# Fitting a nanobody to the charged helices of MntR

The site on the bacterial transcriptional regulator MntR posed a chemical problem: its helices mix acidic and basic side chains with exposed isoleucines. A binder must cover the greasy patches while compensating charged groups for the water it displaces. All structures and binding outcomes here were computed, and none was measured.

Target sequence: MSSSLEDYIEAVYSIYIKDNKVKAVDVARRLNVSRASVTEALQKLEQIGLINYGHYGTISVTDDGVKKAKEVIKKHETLSDFFENILGIEHELAEETACKIEHVIDNRILKKLEQHIKNYRLK

Starting nanobody: QLQLVESGGGLVQAGGSLRLSCTASGSTGSMGWFRQGPGKEREFVAVIMKLGVVTYYVDSVKGRFTISRDNAKNTLYLQMNSLKSEDTAVYYCAASESGSRRRLDYWGKGTRVTVSS

Predicted complex (target, then binder):
Amino acid sequence: MSSSLEDYIEAVYSIYIKDNKVKAVDVARRLNVSRASVTEALQKLEQIGLINYGHYGTISVTDDGVKKAKEVIKKHETLSDFFENILGIEHELAEETACKIEHVIDNRILKKLEQHIKNYRLK
Amino acid sequence: QLQLVESGGGLVQAGGSLRLSCTASGSTGSMGWFRQGPGKEREFVAVIMKLGVVTYYVDSVKGRFTISRDNAKNTLYLQMNSLKSEDTAVYYCAASESGSRRRLDYWGKGTRVTVSS
């Protein structure tokens, strides 16, 4: 799945867990993209079975969509936590950098980061 | 100012279960549970990141306690199973502001958990 679609499923899921509902306008606002770009991405996510995208813009996340969103979010939150809380990087730079790296980081590296974060917190 | 209110503490027999809740007055970043046992310093129990996917636990509770959150309700949970007398403590909810993960700067007053043998 492309890095662009990963950003979209992450955004959809993040809005859902906060609001219990998802509207395309909220996705557009969150990602700072056009409504046309959102519509195209949501159609692609539906085609691959990660969301249901209804006629009146009703969006729901499938079980596979939740699973995929959590995989992406795990990379993001692990990286952001490491940059901000372990390295002391300011919040905005930590978030921005995590967003860029999360699509390319190897899971073996992520696992090492998780272990380091855990050990840091237990001290 | 963000306010945190814990509930769900009580007296339970060893091997039993309790579920703690913490309701925040607004959106939060990271949230966590800490505890202070009799005559002990306060210790870390568990933390959960803003979107609820990344969690960390102290080793002594791993596999027995589950941290979770419901962001629509601004509520943090700690499901405590297979309780031991050593889990006896005042349990505190802590949170960071929504735009930060760095400091758990806001704290509740705590809820007491007593595990009888």

Numbering runs sequentially along each chain, without an antibody scheme. All mutations were in the nanobody, and MntR residues are labelled as the target's. Each design was made from, and compared with, the best so far, called the reference.

## 1. L51K/V53L/Y56E

L51 and V53 lay against target I73 and its neighbours, and Y56 against target I117, K118 and R121. For this variant, predicted association was strongly disfavored relative to the reference. No reliable pose emerged, but the new charges may have suited those partly greasy surfaces poorly.

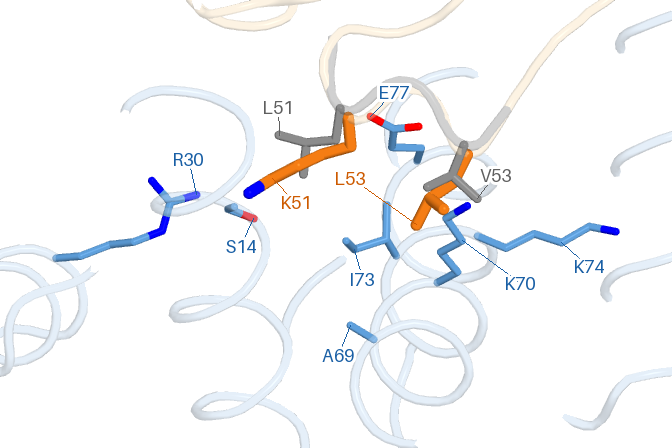
L51K and V53L overlaid on the reference pose near target I73 and E77, with old side chains gray, new ones orange and target residues blue. Dashes in these pictures mark polar contacts in a single prediction; some don't hold up in repeat predictions, and the text doesn't count them.

## 2. L51Y/V54T/R103G

L51 and V54 both touched target E77, while R103 had no steady partner. In predicted binding, the advantage went to the reference by a wide margin. The variant's placement was uncertain, leaving the loss unexplained.

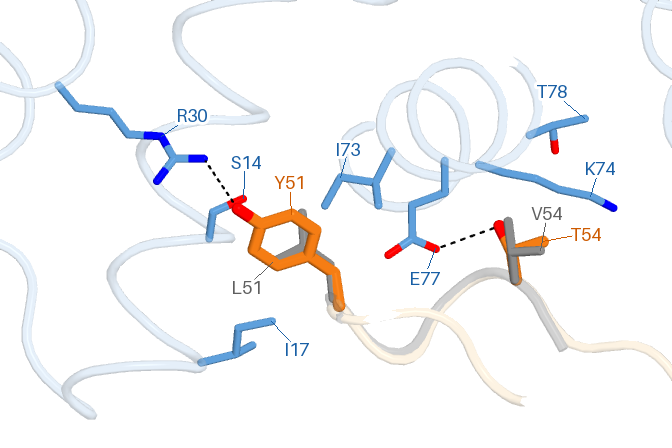
L51Y and V54T near target I17, I73 and E77.

## 3. V47W/V53D/R102N

V47 grazed target R121, V53 rested on target K70, I73 and K74, and R102 met target E84. Modelled binding was much weaker than the reference's. No dependable pose resulted, though aspartate near target E77 could have been repelled.

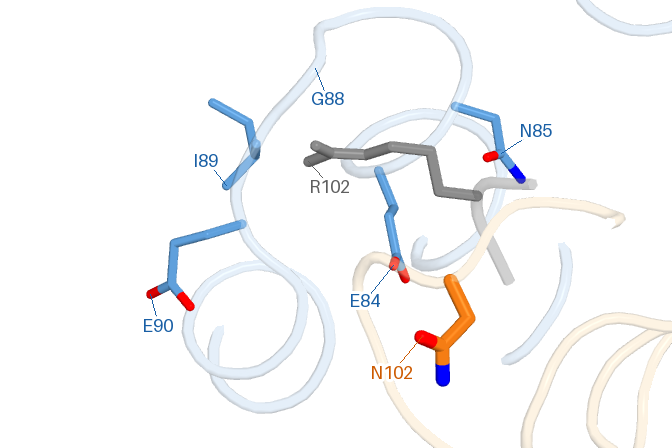
R102N overlaid on the reference pose near target E84 and N85.

## 4. M49S/L51Y/R101T

M49 and L51 adjoined target E77, and R101 formed a salt bridge with target E95. Computed association was heavily disfavored against the reference. The new contacts were unresolved; serine and threonine may have been too short to reach the target.

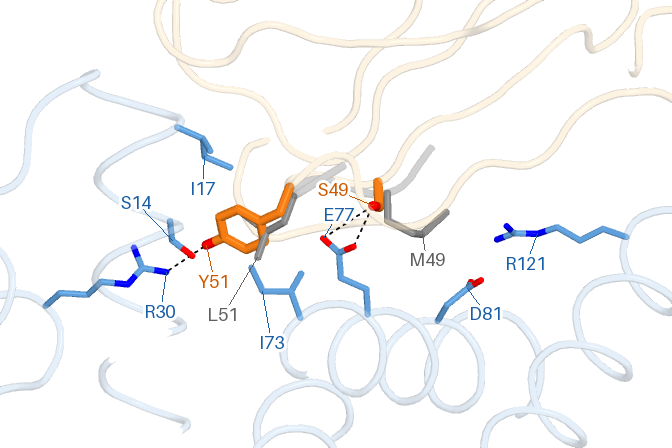
L51Y and M49S near target I73, E77 and D81.

## 5. S27N/V53I/S100D

S27 brushed target K18, V53 touched target I73, and S100 skimmed target E84 and H91. The predicted advantage lay with the reference. No pose was trustworthy, but an added acid near target E84 was a plausible cost.

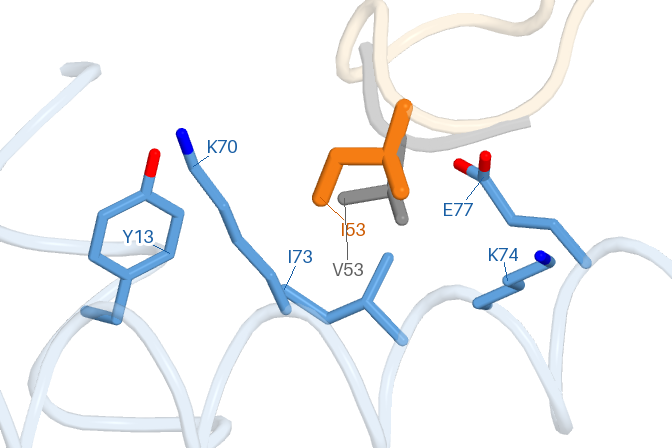
V53I near target K70, I73 and K74.

## 6. V47E/G52N/R101E

V47 and G52 scarcely reached the target, whereas R101 paired with target E95. This variant was predicted to bind far more weakly than the reference. It could not be placed reliably, and reversing a charge beside target acids probably introduced repulsion.

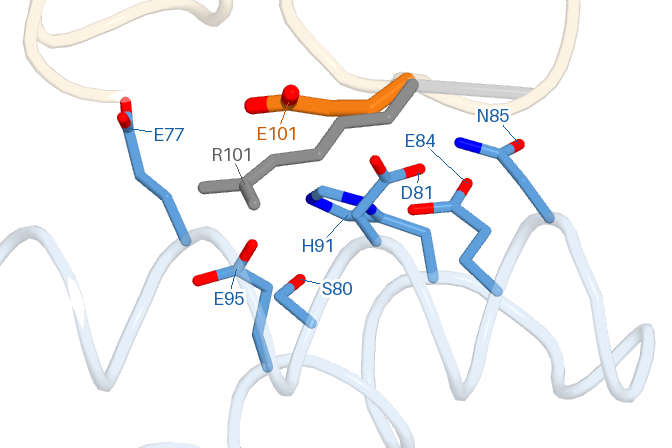
R101E near target E84, N85 and E95.

## 7. V53I/V54Y/S100R

Both valines touched target K74 and made backbone hydrogen bonds to target E77; S100 made little contact. Modelled association was strongly disfavored relative to the reference. The geometry stayed uncertain, although extra bulk may have crowded the helix.

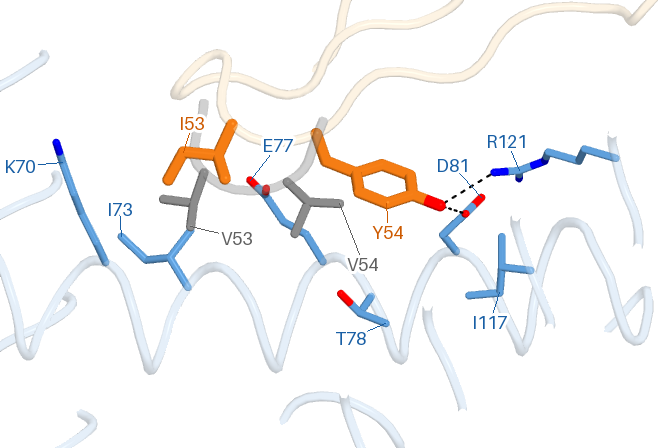
V54Y and V53I near target I73, E77 and T78.

## 8. V53W/G99N/R101K

V53 sat against target I73, while backbone hydrogen bonds linked G99 to target H91 and R101 to target E84 and N85. The reference held a large predicted advantage. Without a credible pose, tryptophan's size and the loss of glycine's flexibility were only possible causes.

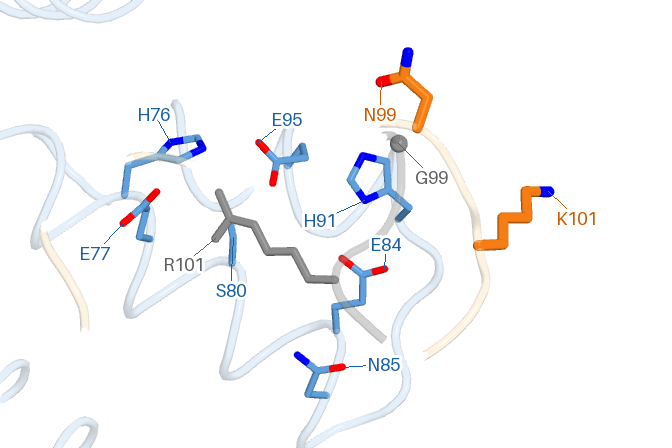
R101K and G99N overlaid on the reference pose near target E84 and H91.

## 9. M49R/V53H/R102L

M49 leaned on target E77 and D81, V53 on target I73, and R102 on target E84. Computed binding fell far below the reference's. No settled arrangement emerged to show which mutation was responsible.

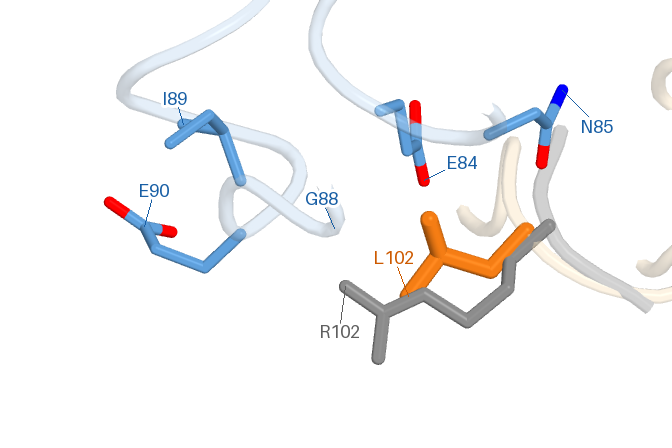
R102L overlaid on the reference pose near target E84 and N85.

## 10. L51N/V54R/R101Y

L51 covered target I17 and I73, V54 touched target K74, and R101 reached target E95. Predicted association was sharply disfavored against the reference. The pose was unreliable, but polar replacements at 51 and 54 may have sacrificed hydrophobic contact.

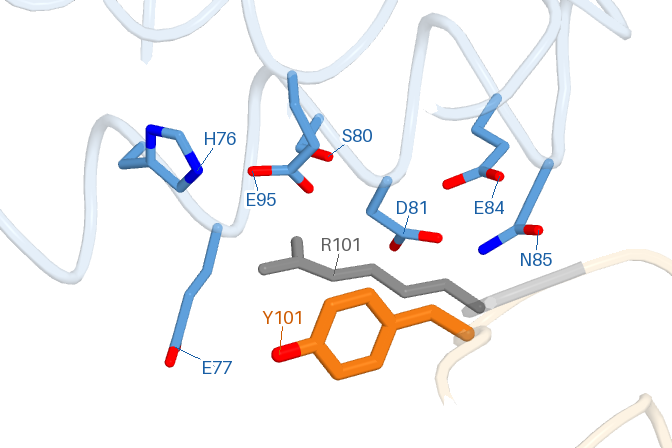
R101Y near target D81, E84 and N85.

## 11. M49R/R101Y/R102Q

M49 contacted target E77 and D81, R101 paired with target E95, and R102 lay against target E84. In predicted binding, the advantage went to the variant, which became the reference.

The pose shifted. R49 kept methionine's contacts and hydrogen-bonded to target S80. Y101 hydrogen-bonded to target D81 and touched target N85 and L122, while Q102 settled against target N85. Elsewhere, Y56 and S98 gained hydrogen bonds to target D81 and E84, respectively, and D59 lost its salt bridge to target K118.

Hydrogen-bond donors probably suited this acidic stretch. M49R and R101Y had each appeared in a losing design, so their value may have depended on the accompanying mutations.

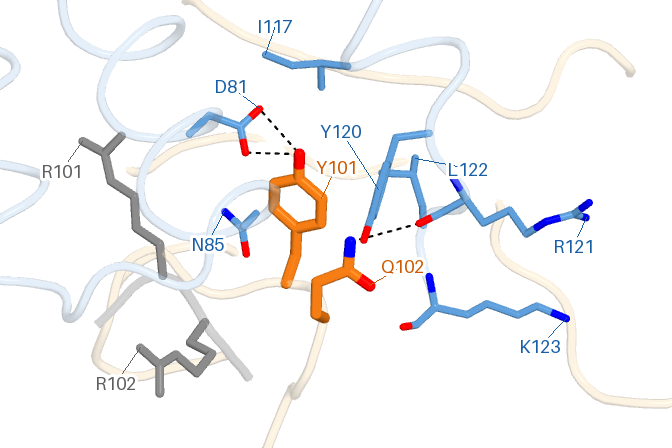
R101Y and R102Q near target D81 and N85, with the old binder overlaid on the new pose.

## 12. L51N/Y56D/Q102Y

L51 touched target I73, Y56 hydrogen-bonded to target D81, and Q102 met target N85. Modelled binding was much weaker than the new reference's. No convincing pose appeared; replacing a donor with an acid beside target D81 probably hurt.

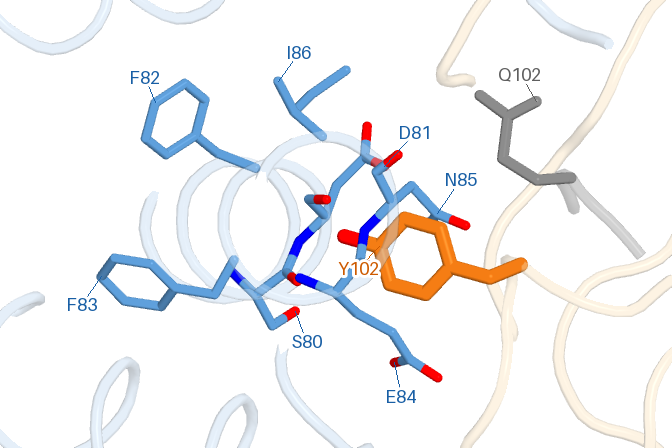
Q102Y overlaid on the reference pose near target E84 and N85.

## 13. R49L/Y101R/Q102R

R49 hydrogen-bonded to target S80 and Y101 to target D81, while Q102 touched target N85. For this binder, predicted association was disfavored relative to the reference.

L49 retained contact with target E77 and D81 but lost the hydrogen bond. R101 only grazed target E84, and R102 lay against target E84 and N85. D59 regained its salt bridge, but V53 and Y56 lost their hydrogen bonds. The network around target D81 seemed worth more than that recovered ion pair.

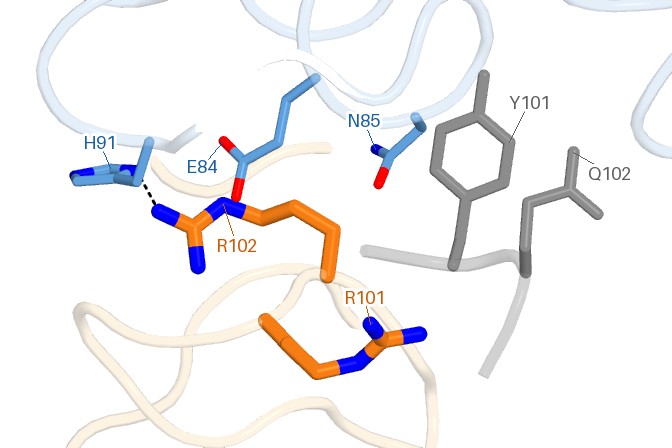
Y101R and Q102R near target E84 and N85, with the old binder overlaid on the new pose.

## 14. R49S/L51Y/V54I

R49 engaged target E77, S80 and D81, L51 touched target I73, and V54 met target K74 and E77. The computed comparison favored the reference.

S49 hydrogen-bonded to target E77. Y51 spread over target S14, I17, I73 and E77 and hydrogen-bonded to target R30, while I54 touched target E77 and T78. Both position 49 and Y56 lost contact with target D81, which may have outweighed those gains.

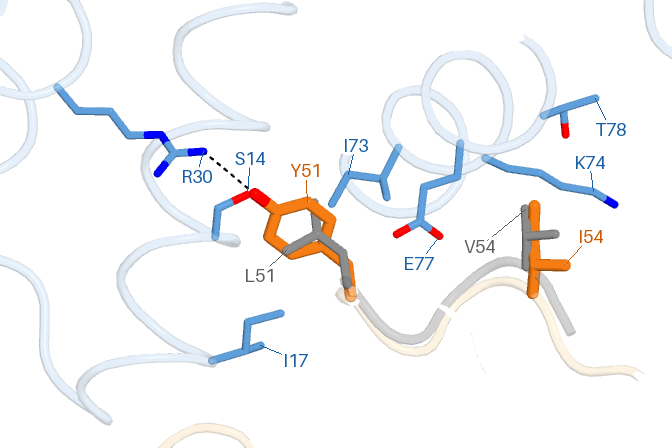
L51Y and V54I near target R30, I73 and E77.

## 15. V53K/S98K/S100T

V53 rested on target K70, I73 and K74, while S98 and the backbone of S100 hydrogen-bonded to target E84. Binding was predicted to be far weaker than the reference's. Placement was uncertain, but K53 could have been repelled by the target lysines.

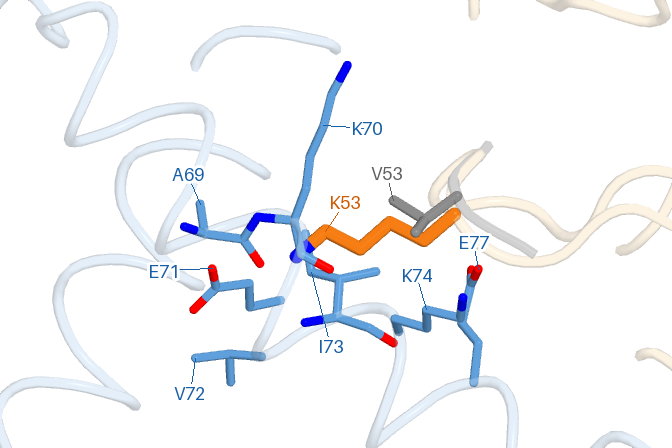
V53K overlaid on the reference pose near target K70 and K74.

## 16. V54A/Y56R/G99R

V54 touched target K74 and E77, Y56 met target D81 and I117, and G99 made backbone hydrogen bonds to target E84, N85 and H91. Modelled association was heavily disfavored against the reference. No firm pose emerged; lost packing and a crowded glycine site were plausible causes.

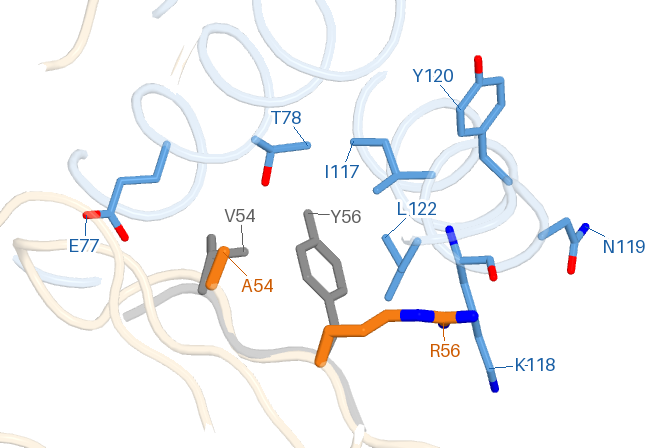
Y56R and V54A overlaid on the reference pose near target E77 and I117.

## 17. K50W/L51Y/V54I

K50 only brushed target E77, L51 touched target I73, and V54 lay against target K74 and E77. The variant held a large predicted advantage over the reference, and its mutations were kept.

W50 covered target I17 and K18. Y51 hydrogen-bonded to target R30 and rested on target I73 and E77, while I54 kept valine's neighbours. R49 gained salt bridges to target E77 and E84, although V53 lost its backbone hydrogen bond and Y56 its packing against target D81.

Design 14 had also carried L51Y/V54I, so the difference lay in adding W50, keeping R49, or both. The rings probably buried greasy surface while arginine compensated the acids.

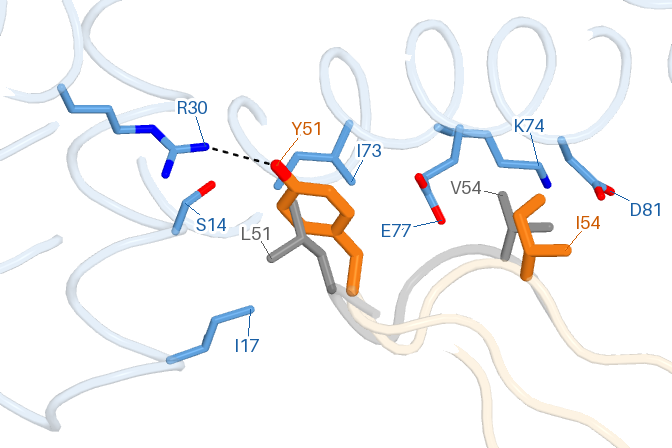
L51Y and V54I near target R30, I73, K74 and E77.

## What the predictions favored

Design 17 was best overall, with far stronger predicted binding than the start and a confidently modelled interface. It carried M49R/K50W/L51Y/V54I/R101Y/R102Q.

Final nanobody: QLQLVESGGGLVQAGGSLRLSCTASGSTGSMGWFRQGPGKEREFVAVIRWYGVITYYVDSVKGRFTISRDNAKNTLYLQMNSLKSEDTAVYYCAASESGSYQRLDYWGKGTRVTVSS

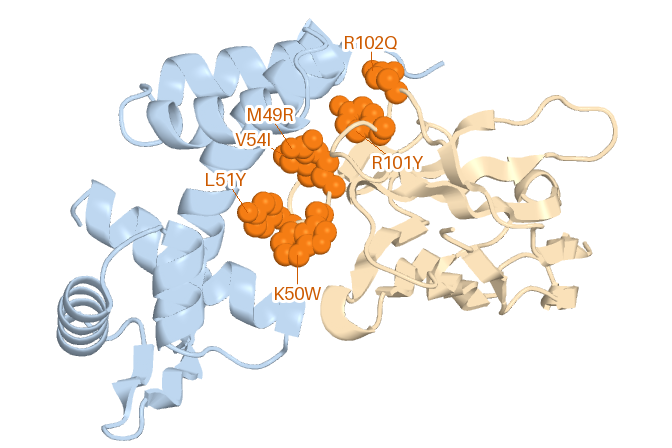
The final complex, with the target pale blue, the binder pale orange and side chains changed from the start as orange spheres.

Along the acidic stretch, the predictions favored positive charge and hydrogen-bond donors: R49 paired with target E77, E84 and E95, Y56 and Y101 bonded to target D81, and Q102 bonded to the backbone of target N85. Small residues at 98 to 100 held target E84, largely through their backbone.

Around target I17, I73 and K74, the predictions favored aromatic rings at binder positions 50 and 51 and compact, branched hydrophobic residues at 53 and 54. Because mutations came in groups, these individual preferences remained inferences. With that caution, the predictions argued against replacing V53 or G99, putting a charge at 56, shortening R49, or pointing acids toward the target's own.